Researcher: The target is a bacterial multidrug transporter, with this sequence: MSETAEKIIYVTTNGPESPEKATLPFKLANAGLALDLDVVLALQGPAVYLAMPGMIPHVPDTNTSSLKQMLEVFVESGGRLLVCIPCMEERNLKATDLIEQAVPTSGSALTEEILSAKAILTY

The starting nanobody, numbered sequentially along its chain, is: QVQLQESGGGLVQAGGSLRLSCAASGSDFDIKVMGWYRQAPGKEREFVAAIDDGGSTDYRDSVKGRFTISRDNAKNTVYLQMNSLKPEDTAVYYCAALNLYGDEPNPYWGQGTQVTVSS

Predicted structure:
């Protein structure tokens, strides 16, 4: 087994207003966790609402789990959920409005995560 | 603009029940998620329960099984049935509504209703 997991980062700006686009990065992120990768999901813009417990819309999908369920799997499987601080401030969101696993993250901290990643995909 | 009016708070003995109501009014329109947050003195506000327009619910772990959220979409009203109340449930309870229409969803907040649980 690898002693150091490779890191993949998914950066997304698609929130509850774009249900299909909001779910896609979670599907790939969960597949990455199943491969024992270090997976980061970075939420920016309206995607920060995806980290709110229970105020998130439950996006129906005829063929897959809901966005709420995918987020639960992501965090329970050790995924790292980073949330854009300026984006939270613009929307009057506090850290305590988010799920406990969400890490409010500055632009400089995200840049450091990016510099050490093997791959970055944006949505 | 949406205005949220909470009601139903009060003083109750531990083990008792209260039912909160929150009615949304105003010139605005499609409220996708409604819910409840609470804030005890000296603490940050915290999530309690939420319900979307399709009836799907979510709860803070410490209230699961004791609190039930429900919603009447025709009246834009959300209810929180609080059973088996404990002193740690004492807080100002705030109604919240999230309109997800358009590019920038915005939460609306009520003014709060006091719930006090005596031991």

Modeller: All structures and binding effects here are computed predictions, not measurements.

Researcher: The first trial puts tryptophan in place of Pro105 in the binder's CDR3. The proline rests against target Tyr49 and hydrogen-bonds to it through its backbone. What happens?

Modeller: The swap is predicted to impair binding. No reliable bound arrangement emerges, perhaps because the large indole ring lacks room beside Tyr49.

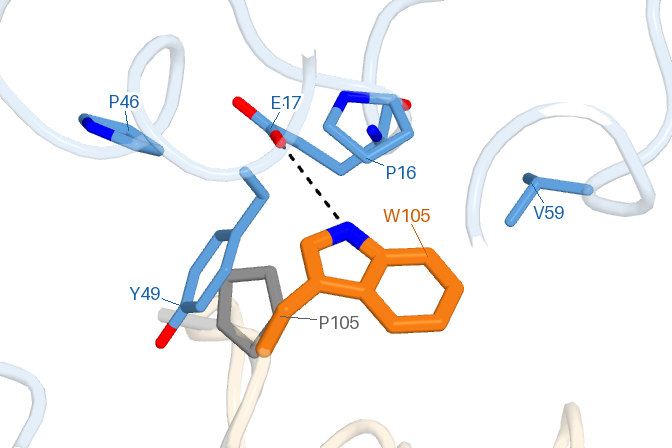
Tryptophan (orange) in place of binder Pro105 (gray), with target residues including Pro16, Glu17 and Tyr49 in blue. Each close-up shows one of several predicted models, with close polar atoms joined by dashes; the text follows the consensus of the predictions, so the two can differ.

Researcher: Back on the starting design, what about leucine in place of Asp52? This CDR2 aspartate hydrogen-bonds to the backbone of target His58.

Modeller: That is predicted to destabilize the complex, and the binder's placement becomes uncertain. Leucine's side chain cannot form hydrogen bonds, which may account for it.

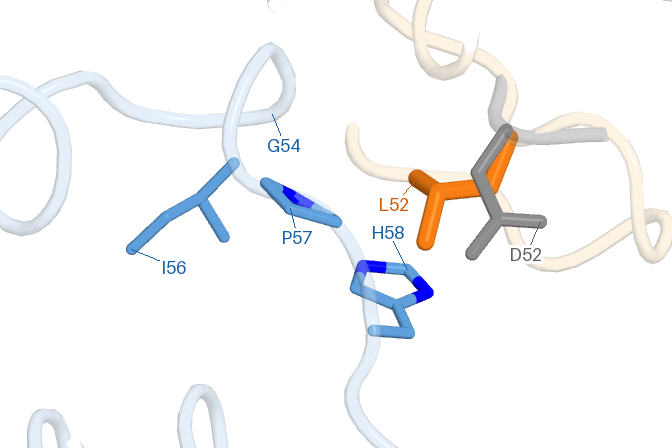
Leucine in place of binder Asp52, overlaid on the earlier pose near target Pro57 and His58.

Researcher: Suppose that same swap comes with phenylalanine in place of Leu100, a CDR3 residue touching target Pro16.

Modeller: The pair is also predicted to impair binding relative to the start, which remains the best design so far. There is no dependable structure to inspect, and phenylalanine's own effect is unknown.

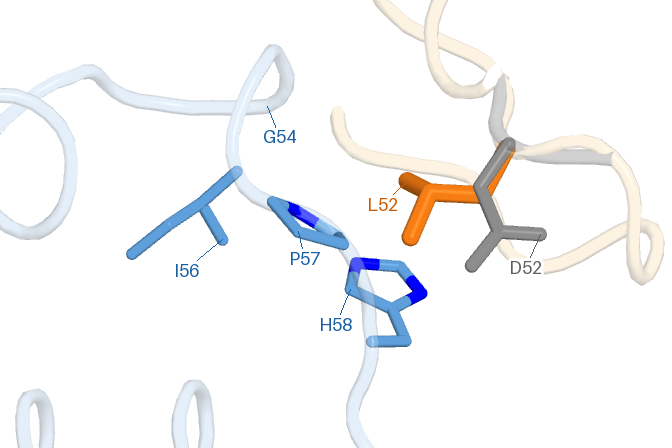
Leucine in place of binder Asp52 in the double variant, overlaid on the earlier pose beside target Gly54, Pro57 and His58.

Researcher: Next are isoleucine in place of Val33 and alanine in place of Pro105. The CDR1 valine sits against target Met55 and Pro57, and the proline against target Tyr49.

Modeller: Together they are predicted to improve binding, and both carry forward. Ile33 keeps the valine's contacts and adds target Ile56. Ala105 still touches Tyr49, without the backbone hydrogen bond. Elsewhere, binder Leu98 reaches target Pro16, while binder Glu104 loses a salt bridge to target Arg91. Isoleucine's extra carbon may fill the hydrophobic patch better, but neither swap can be credited alone.

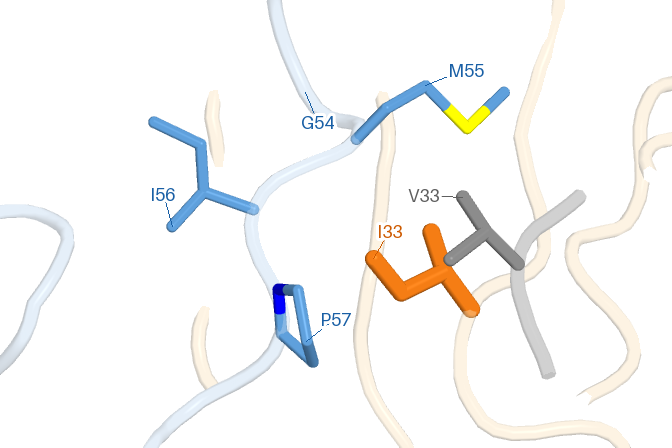
Isoleucine in place of binder Val33, with target Met55, Ile56 and Pro57.

Researcher: On that new best design so far, what does tyrosine in place of Asp103 do? The CDR3 aspartate only grazes target Glu17.

Modeller: It is predicted to impair binding severely, leaving no trustworthy pose. So faint a contact does not explain so large an effect.

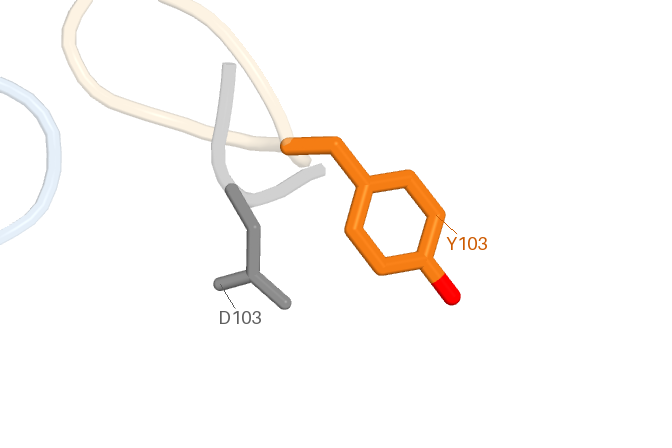
Tyrosine in place of binder Asp103, overlaid on the earlier pose, with no target residue near enough to draw.

Researcher: And phenylalanine in place of Ile33, which lies against target Met55, Ile56 and Pro57?

Modeller: The prediction is a strongly destabilized complex with no clear binding geometry. A rigid aromatic ring is probably too bulky to sit against this target loop.

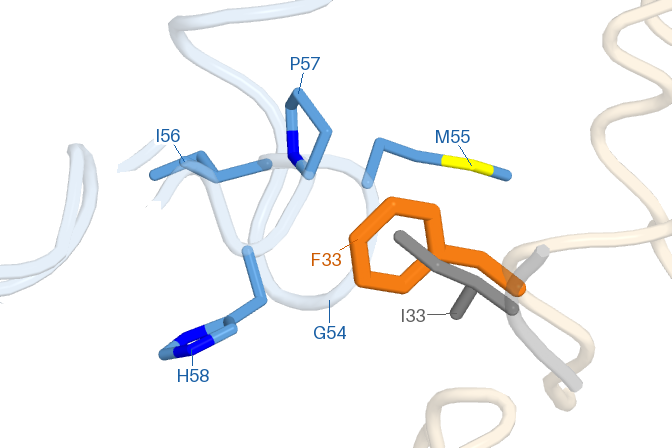
Phenylalanine in place of binder Ile33, alongside target Gly54 through His58.

Researcher: Consider asparagine in place of Asp58 with serine in place of Ala105. The CDR2 aspartate forms a salt bridge with target Lys68, and the alanine touches target Tyr49.

Modeller: Binding is predicted to be greatly impaired, and the new contacts cannot be assigned. Asparagine removes the charge facing Lys68, while serine brings a polar hydroxyl to a packing site. Either or both could be responsible.

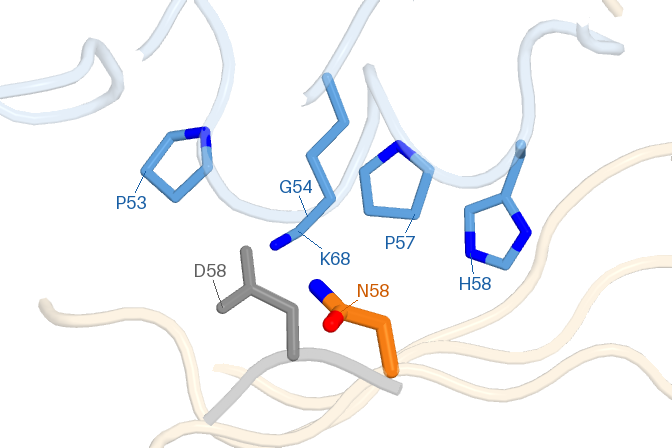
Asparagine in place of binder Asp58, with target Gly54, His58 and Lys68.

Researcher: What about arginine in place of Ile33, facing that same target stretch from Met55 to Pro57?

Modeller: It is predicted to destabilize the complex sharply, with no convincing docked structure. A long, charged side chain presumably suits this nonpolar surface poorly.

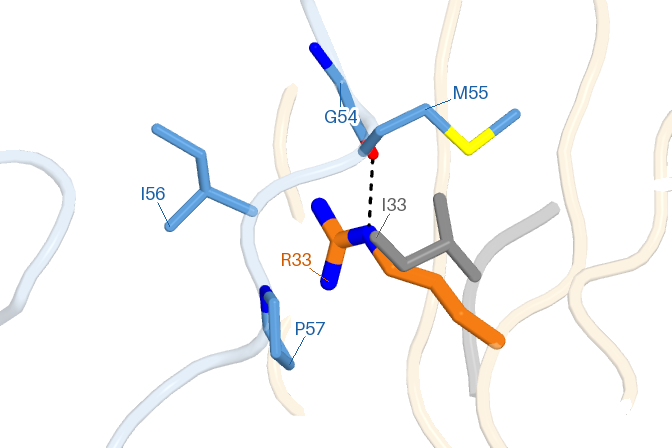
Arginine in place of binder Ile33, near target Met55, Ile56 and Pro57.

Researcher: How does methionine in place of Ala105 fare, where the alanine meets target Tyr49?

Modeller: A large impairment of binding is predicted, and the pose is unresolved. Taken with the tryptophan result, this suggests that binder position 105 has room only for a compact residue.

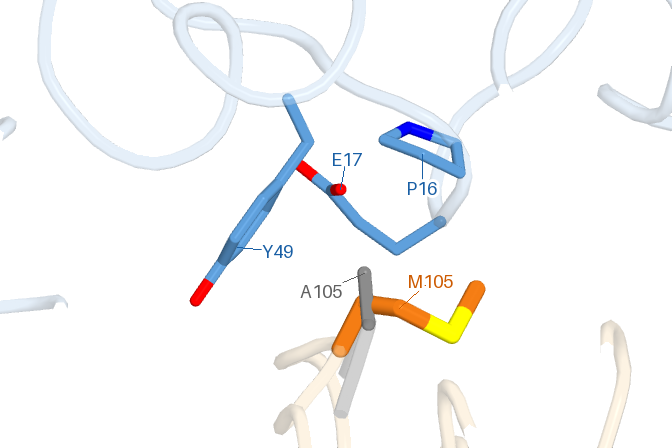
Methionine in place of binder Ala105, with target Pro16, Glu17 and Tyr49.

Researcher: Leu98 in the binder's CDR3 contacts target Pro16 and Met55. What happens with tryptophan in place of Leu98?

Modeller: That is predicted to impair binding substantially. The binder cannot be placed with confidence, possibly because the indole overfills a space that fits leucine.

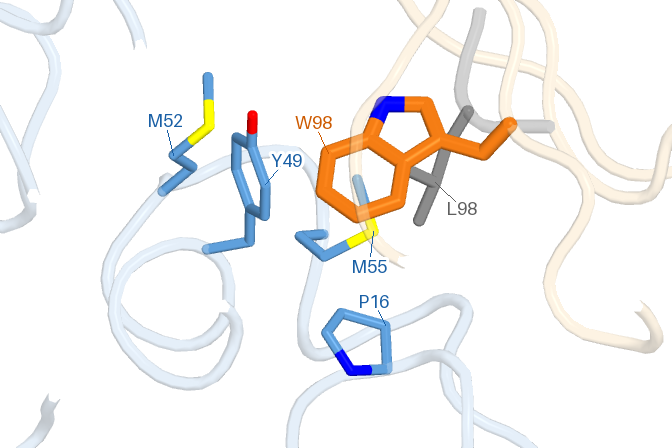
Tryptophan in place of binder Leu98, among target Pro16, Tyr49, Met52 and Met55.

Researcher: And isoleucine in place of Leu100? In the best design so far, this leucine touches target Pro16 and Glu17.

Modeller: The swap is predicted to stabilize the complex, so it joins Ile33 and Ala105 in the best design so far. Ile100 has the same target partners, so the contacts do not explain the gain. Branching closer to the backbone might give a better fit.

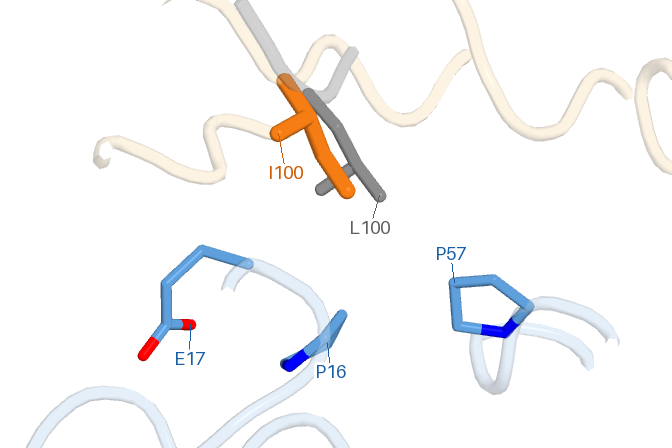
Isoleucine in place of binder Leu100, with target Pro16, Glu17 and Pro57.

Researcher: From there, take phenylalanine in place of Ile33 and alanine in place of Asp58. The isoleucine covers target Met55 to Pro57, and the aspartate pairs with target Lys68.

Modeller: The combination is predicted to destabilize the complex greatly, and yields no credible pose. Phenylalanine was already very unfavorable alone, so this says little about the cost of removing the salt bridge.

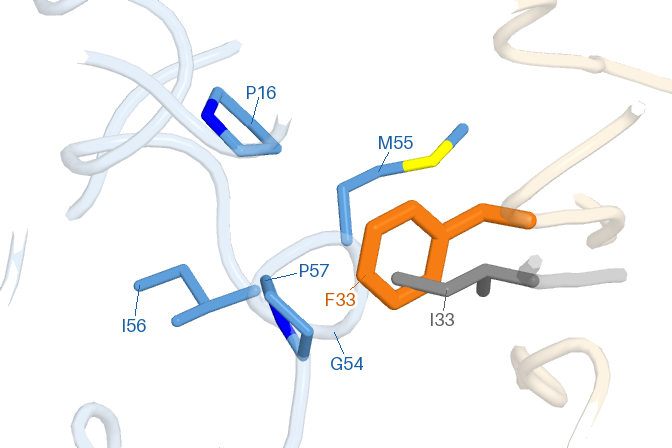
Phenylalanine in place of binder Ile33, with target Pro16, Met55, Ile56 and Pro57.

Researcher: What about arginine in place of Leu98, the residue against target Pro16 and Met55?

Modeller: It is predicted to impair binding markedly. Arg98 keeps Met55 and picks up target Tyr49, but leaves Pro16. Binder Asn106 gains a hydrogen bond to Tyr49, while binder Glu44 loses one to target Thr96 and binder Ile100 parts from target Glu17. The likely cost is a charge among largely nonpolar neighbors, which the new contacts do not repay.

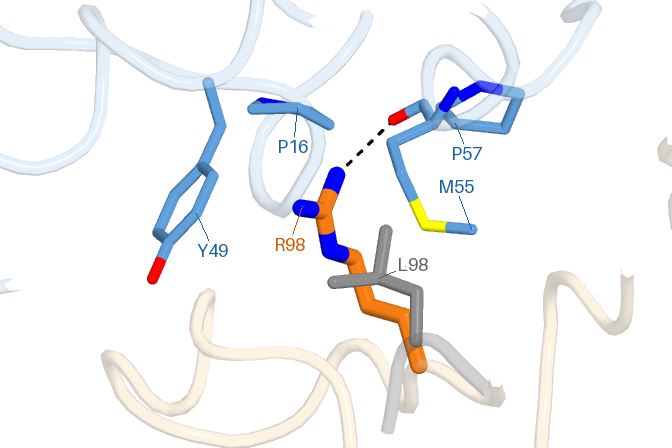
Arginine in place of binder Leu98, near target Pro16, Tyr49 and Met55.

Researcher: Another trial has valine in place of Asp58 and arginine in place of Glu104. The aspartate bridges to target Lys68, while the CDR3 glutamate just brushes target Glu17.

Modeller: The complex is predicted to be heavily destabilized, with its geometry left in doubt. Valine cannot make the salt bridge, and arginine reverses a charge on the binder's loop, but their effects cannot be separated.

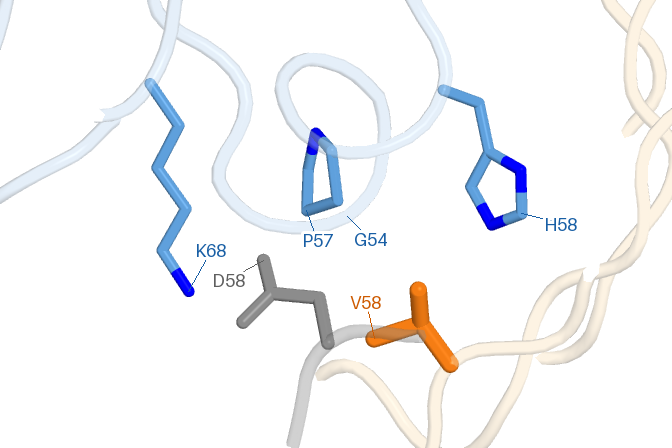
Valine in place of binder Asp58, with target Gly54, Pro57, His58 and Lys68.

Researcher: What does methionine in place of Pro107 do? That CDR3 proline leans on target Tyr49.

Modeller: It is predicted to improve binding and is kept. Met107 retains the Tyr49 contact, hydrogen-bonds to it through its backbone, and extends to target Met52 and Met55. The flexible side chain plausibly covers more hydrophobic surface, and unlike proline, methionine has a backbone NH to donate.

The binder's framework contacts shift too. Its Tyr37 gains target Asp97, but loses target Met55 and a hydrogen bond to the backbone of target Pro53. Binder Arg45 gains hydrogen bonds to the backbone of target Asn92 and, through its own backbone, to target Thr96, while binder Glu44 loses its hydrogen bond to Thr96.

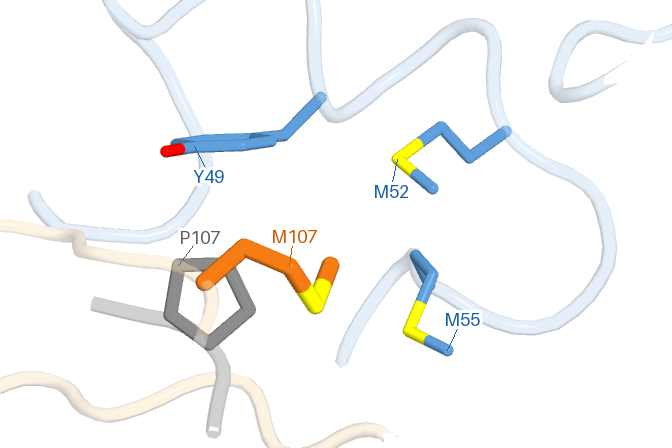
Methionine in place of binder Pro107, with target Tyr49, Met52 and Met55.

Researcher: Which design ranks highest overall?

Modeller: The one carrying Ile33, Ile100, Ala105 and Met107. Together these swaps are predicted to improve binding greatly over the start, with a confidently modelled interface. Its sequence is: QVQLQESGGGLVQAGGSLRLSCAASGSDFDIKIMGWYRQAPGKEREFVAAIDDGGSTDYRDSVKGRFTISRDNAKNTVYLQMNSLKPEDTAVYYCAALNIYGDEANMYWGQGTQVTVSS

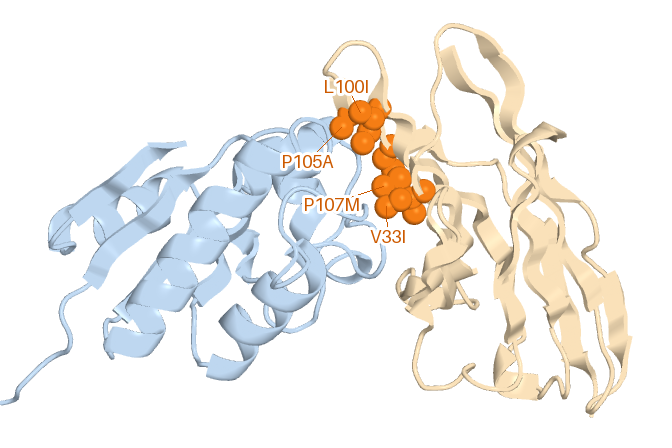
The whole final complex, with the target pale blue, the binder pale orange and side chains that differ from the start as orange spheres.

Researcher: So what does this target want from a binder?

Modeller: The predictions favor well-fitted nonpolar side chains against target Pro16, Tyr49 and the loop from Met52 to Pro57. On the binder, that means isoleucine at 33 and 100, leucine at 98, methionine at 107 and a compact residue such as alanine at 105, supported by framework Tyr37, Phe47 and Trp109.

They also favor keeping the salt bridges from binder Arg45 to target Asp97 and from binder Asp58 to target Lys68, though no trial isolates either. They disfavor aromatic bulk or arginine at binder positions 33 and 98, large side chains at 105, leucine at 52 and tyrosine at 103.